The target was tRNA 2-thiouridine synthesizing protein D from Gammaproteobacteria, part of a sulfur relay that modifies tRNA. The site was a largely helical surface, with a hydrophobic stretch, nearby arginines and the edge of a sheet.

Target sequence: MKYLINVSAPPSSQSSLSALRFCRALLKQEHELLRVFFYGEGVYNANSLLSPPSDENNMEQLWREFAQTHKVELVVCIAAAVRRGLLNEEEAQRYDKPASNIQAPFIVSGLGQLVEASVLADRTMTFS

Starting design, a 63-residue minibinder: GERPMTPEEFAEAVSKYPNYVVEVDGEDPTLRTKDGNFSLKFEYDTDDAYNILDQLEKLEAQQ

In silico complex, binder last:
Amino acid sequence: MKYLINVSAPPSSQSSLSALRFCRALLKQEHELLRVFFYGEGVYNANSLLSPPSDENNMEQLWREFAQTHKVELVVCIAAAVRRGLLNEEEAQRYDKPASNIQAPFIVSGLGQLVEASVLADRTMTFS
Amino acid sequence: GERPMTPEEFAEAVSKYPNYVVEVDGEDPTLRTKDGNFSLKFEYDTDDAYNILDQLEKLEAQQ
Repeated sequence: MKYLINVSAPPSSQSSLSALRFCRALLKQEHELLRVFFYGEGVYNANSLLSPPSDENNMEQLWREFAQTHKVELVVCIAAAVRRGLLNEEEAQRYDKPASNIQAPFIVSGLGQLVEASVLADRTMTFS
Repeated sequence: GERPMTPEEFAEAVSKYPNYVVEVDGEDPTLRTKDGNFSLKFEYDTDDAYNILDQLEKLEAQQ
């Protein structure tokens, strides 16, 4: 089955880790993971500046390593990210900001990409 | 971006696509498919609305 995973849970929520575990299980069962889409509070999972205590998960690092290992596309909703102060290099320049805090392999895109993916996927799961 | 579009204008524009409906009930509209396989409640923004409409047009053209 082809899955689309939408994450609206922030890194402080167990649901973000549950989404990651579900993604790992999907691939272990030889299902296809089309992409993971971060929207709402979920965009904070893409924050490269996250620096939790050593006994807590760094969800940006976990998602980044997962995507690098499995060649999975991580898409961040551009509007949700920008309004929350999350910018890649291009958006930081556009808004005349001194720094960026979204980096590869996270990419930014609009909600049209989410709509497109929903037509391609057999199943969509949302983790809130 | 584009000229401002209200949630109600967005719902009208989406109504032209037979498989989709927009519910405007409160601040954040819900875009859903009529078969129930997809539902998205989103923080309304004109740029997102135009981006969604552009994608719906492309999908219809491919049908």

All structures and outcomes here came from computation, not from experiment. Each round was compared with the baseline, the best design up to that point.

## Round 1: F42W and Q55E

The binder's Phe42 rested on target Leu111, and its Gln55 lay across Gly112, Val115 and Glu116. Predicted binding was reduced. Both replacements kept those contacts, but Glu55 put a negative charge beside Glu116. Repulsion was a plausible cause, though the tryptophan may have contributed.

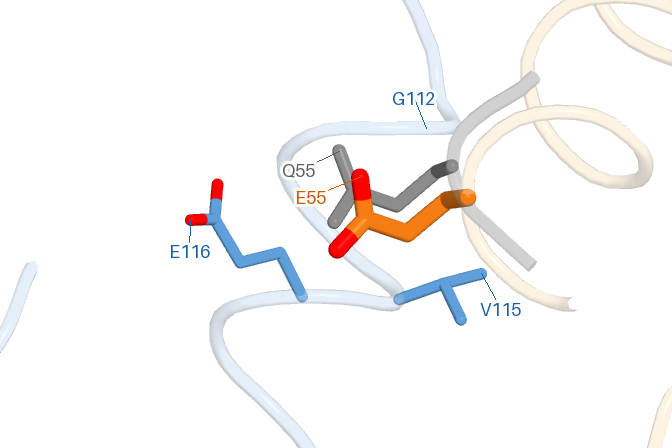
Q55E beside Gly112, Val115 and Glu116, with the old side chain gray, the new one orange and target residues blue. These views use one predicted model apiece and draw its polar contacts as dashes; only those that persist from model to model count as bonds in the text.

## Round 2: F38E and N51T

The binder's Phe38 covered target Leu114, Val115 and Ser118, while Asn51 hydrogen-bonded to the backbone of Leu111 and Gly112. The pair was predicted to destabilize the complex greatly, and no reliable pose emerged. A charge on a greasy patch, or a side chain too short for those bonds, could have been responsible.

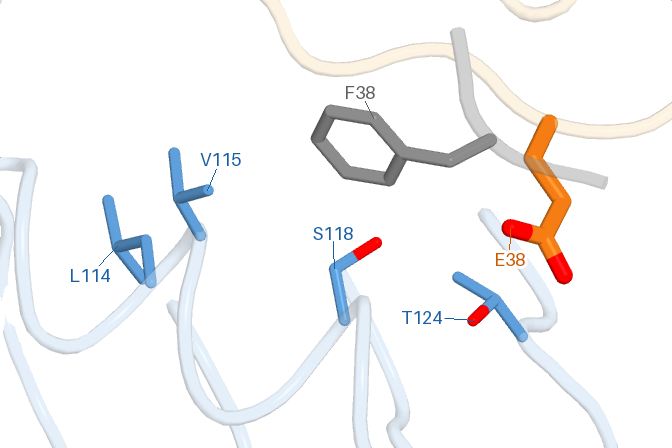
F38E with target Leu114, Val115, Ser118 and Thr124.

## Round 3: E43Q and L59H

Binder Glu43 formed salt bridges with target Arg83 and Arg84, and Leu59 touched Val119. These changes were computed to be strongly unfavorable, leaving the binder's placement uncertain. Neutral glutamine cannot form salt bridges, but the histidine's share was unknown.

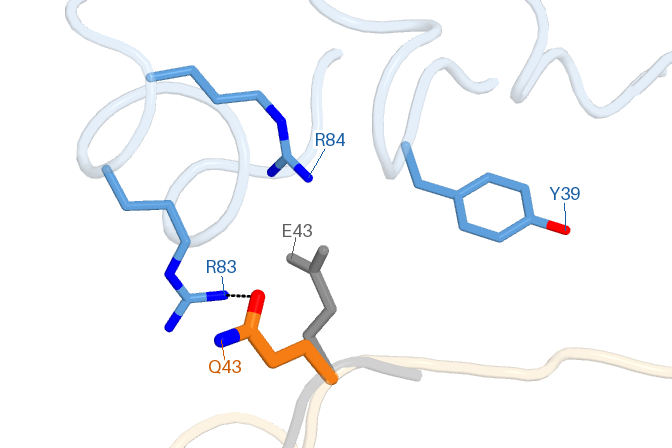
E43Q with target Tyr39, Arg83 and Arg84.

## Round 4: E43A

Here the glutamate that paired with the target's arginines was changed alone. Alanine was expected to hurt badly, and the model found no convincing arrangement. The acidic side chain apparently helped anchor the binder.

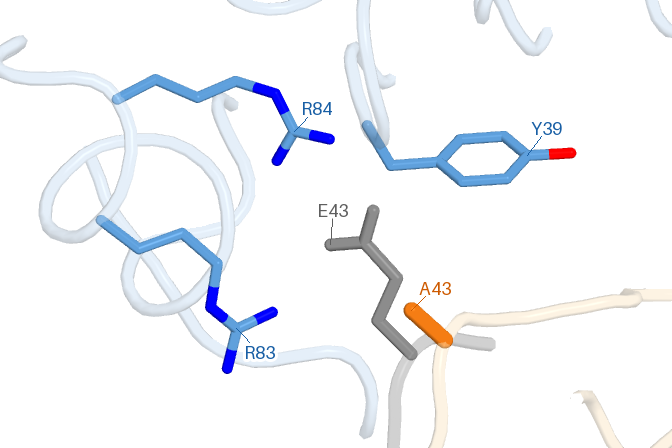
E43A with target Tyr39, Arg83 and Arg84.

## Round 5: F38Q and E43Q

Glutamine replaced both the binder's ring over Leu114, Val115 and Ser118 and its acid facing Arg83 and Arg84. Predicted binding fell sharply, with no dependable pose. Hydrophobic packing and charge pairing were probably both compromised.

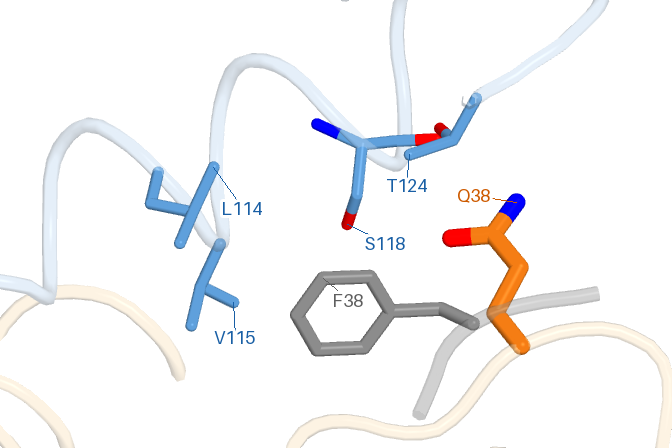
F38Q, laid onto the earlier design's pose, with target Leu114, Val115, Ser118 and Thr124.

## Round 6: Q55M

Gln55, in the binder's second helix, spanned target Gly112, Val115 and Glu116. Methionine was predicted to stabilize the complex, and this design became the baseline. Met55 met the same residues, although Phe38 lost touch with Leu114. A flexible, nonpolar chain likely suited the surface around glycine and valine better than an amide.

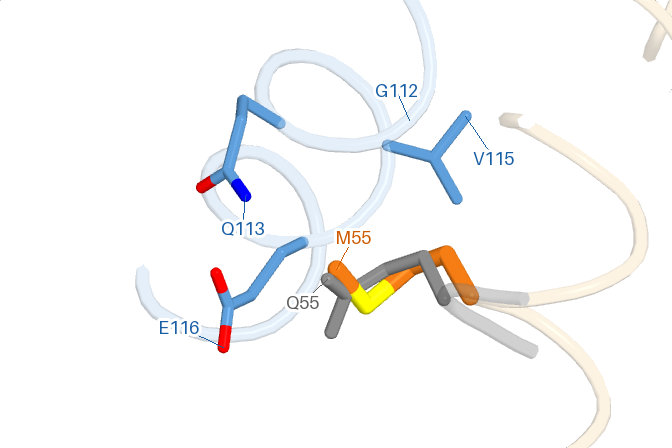
Q55M with target Gly112, Gln113, Val115 and Glu116.

## Round 7: E43R

Binder Glu43 bridged to Arg83 and Arg84, while also sitting near the target's Glu41. Reversing its charge was predicted to impair binding severely. Arg43 still leaned on Arg83, but the salt bridges vanished; elsewhere, Met55 left Val115 and Phe38 regained Leu114. As with alanine, the missing negative charge seemed the likeliest explanation.

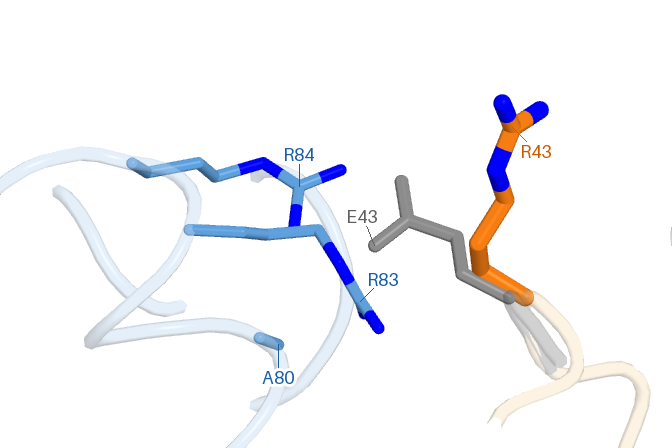
E43R with target Ala80, Arg83 and Arg84.

## Round 8: F38S

In this baseline, Phe38 on the binder's third strand contacted target Val115 and Ser118. Serine was computed to be highly unfavorable, and no trustworthy complex resulted. This lone change suggested that the ring supplied packing a small polar group could not.

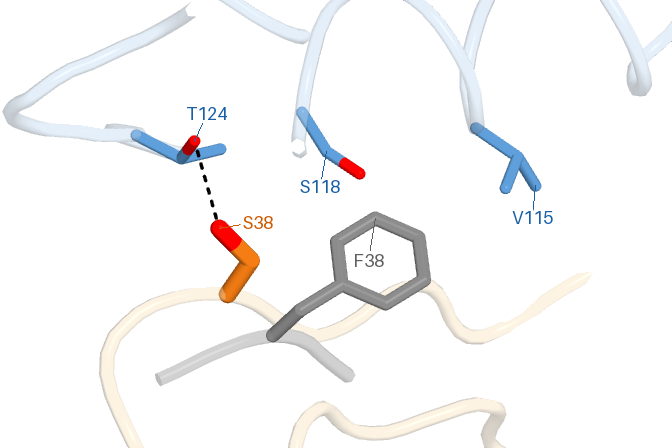
F38S with target Val115, Ser118 and Thr124.

## Round 9: F38L and D48K

Phe38 lay against Val115 and Ser118, while binder Asp48 touched target Leu111 and hydrogen-bonded to its backbone. Together the changes were expected to hurt considerably, and the pose was unresolved. Leucine may have been too small, or lysine unwelcome near the target's arginines, so leucine alone remained untested.

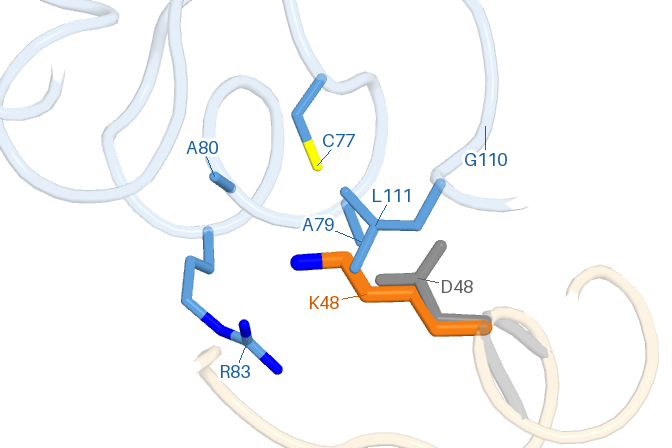
D48K, laid onto the earlier design's pose, with target residues including Arg83, Gly110 and Leu111.

## Round 10: F38N and L56M

Along with Phe38, the partner of Val115 and Ser118, this round altered binder Leu56, which only grazed Val115. Predicted binding was greatly reduced, without a credible placement. Given the serine result, losing the ring was the more likely cause.

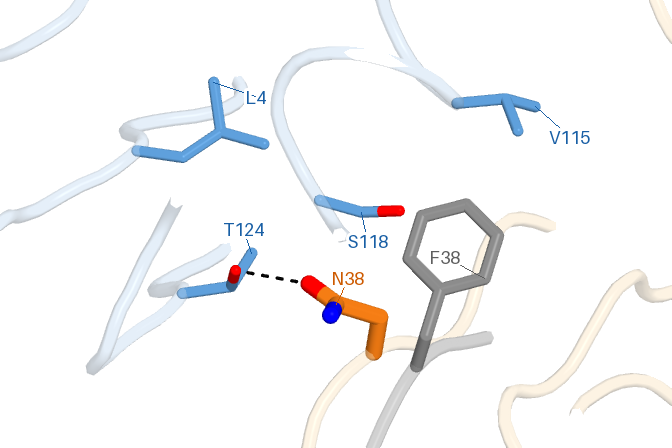
F38N with target Leu4, Val115, Ser118 and Thr124.

## Round 11: D28N and M55E

Binder Asp28 had no lasting target contact, whereas Met55 covered Gly112, Val115 and Glu116. The combination was predicted to destabilize the complex markedly. Asn28 stayed clear of the target, Glu55 sat beside the like-charged Glu116, and Asn51 lost its backbone hydrogen bonds. New contacts from Phe38 to Leu114 and Leu59 to Val119 did not compensate. Repulsion again seemed likely.

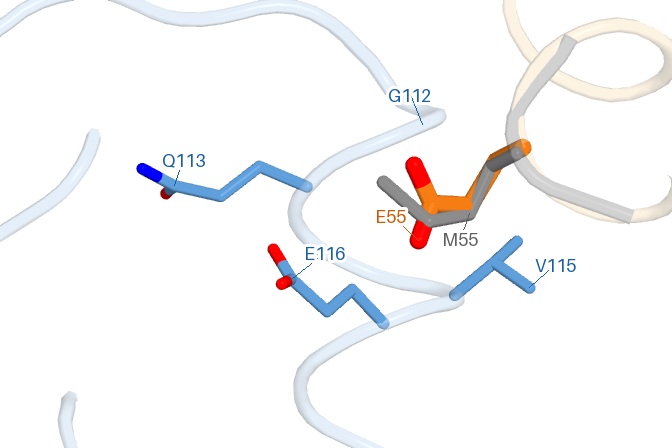
M55E with target Gly112, Gln113, Val115 and Glu116.

## Round 12: N51S and M55R

The binder's Asn51 bonded to the backbone of Leu111 and Gly112, a helical turn from Met55 on Gly112, Val115 and Glu116. These changes were predicted to impair binding. Arg55 gained a salt bridge to Glu116, which Leu59 now also touched, but it left Val115. Ser51 kept only the bond to Gly112. The new charge pair apparently did not repay those losses.

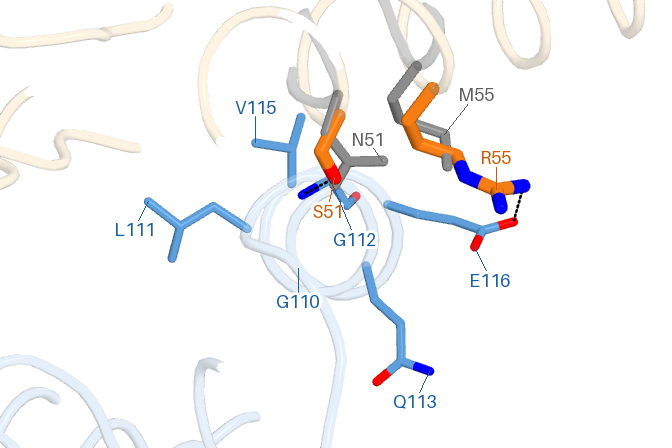
M55R and N51S with target residues including Leu111, Gly112, Val115 and Glu116.

## Round 13: Y20W and K41R

Tyr20, on the binder's first strand, brushed target Val115 and Val119, and Lys41 scarcely reached Tyr39. Predicted binding improved, and both changes entered the baseline. Trp20 settled against Val115 while Arg41 stayed peripheral. Phe38 traded Val115 for Leu114, and Leu59 met Glu116. The larger ring may have covered the valine better, though it was never tested alone.

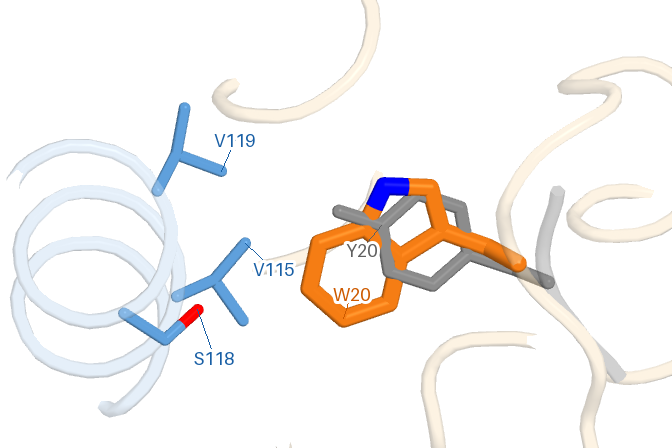
Y20W with target Val115, Ser118 and Val119.

## Round 14: E2R and D45T

Both positions lay in binder loops: Glu2 made no persistent target contact, and Asp45 just skimmed Arg83. The pair was computed to be favorable and was carried forward. Arg2 and Thr45 were no more engaged than their predecessors, so the contacts did not explain the gain.

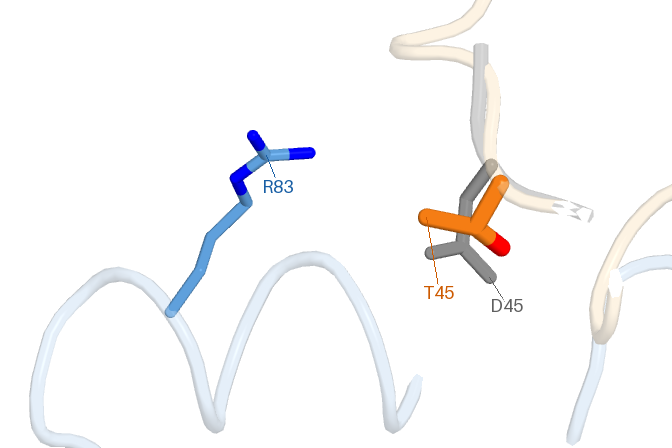
D45T with target Arg83.

## Round 15: I52S

Ile52, in the binder's second helix, nestled against target Leu111 and Val115. Serine was expected to hurt substantially. It made only glancing contact with Leu111, Gly112 and Val115, although Leu56 now rested on Val115. The small polar group probably left this hydrophobic spot underfilled.

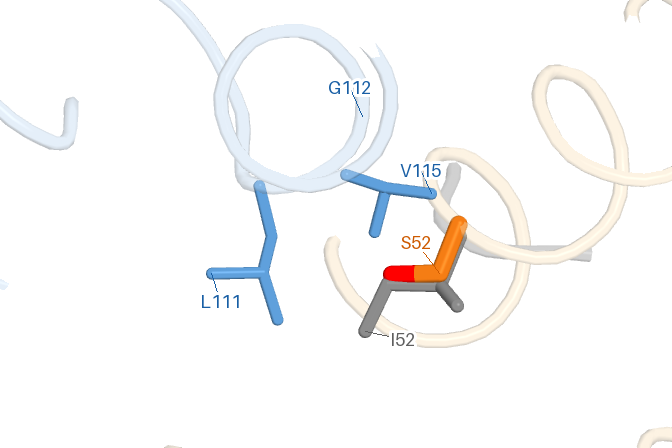
I52S with target Leu111, Gly112 and Val115.

## Round 16: F42K

The binder's loop residue Phe42 sat against target Tyr39 and Leu111. With lysine, predicted binding was much reduced, and no pose could be assigned with confidence. A charged chain was presumably a poor substitute for a ring on this nonpolar surface.

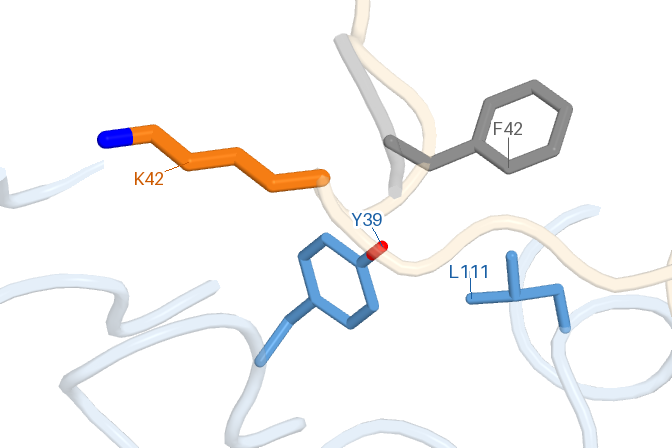
F42K, laid onto the earlier design's pose, with target Tyr39 and Leu111.

## What the predictions favored

The best design came from round 14 and carried E2R, Y20W, K41R, D45T and Q55M. Its predicted binding was greatly improved over the start, and its interface was modelled with confidence.

Final sequence: GRRPMTPEEFAEAVSKYPNWVVEVDGEDPTLRTKDGNFSLRFEYTTDDAYNILDMLEKLEAQQ

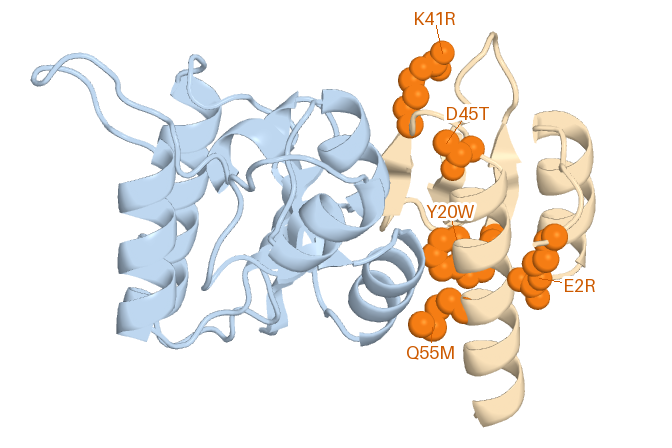
The final complex, with the target pale blue, the binder pale orange and side chains that differ from the start as orange spheres.

The predictions favored broad nonpolar cover for the target's Tyr39, Leu111, Leu114 and Val115. The binder supplied it with aromatic Trp20, Phe38 and Phe42 and aliphatic Leu40, Ile52 and Met55. At position 55, methionine was preferred to glutamine, and designs with either charge there fared worse.

Around that core, the models favored an acid at binder position 43 for target Arg83 and Arg84, with its backbone hydrogen-bonded to Tyr39. The best design also kept Asp48 against Leu111 and Asn51 bonded to the backbone of Leu111 and Gly112, though neither was tested alone. Binder Lys58 paired with Glu116 at the rim.

The predictions argued against small polar or charged side chains at binder positions 38, 42 and 52, against removing or reversing the charge at 43, and against placing an acid beside the target's Glu116.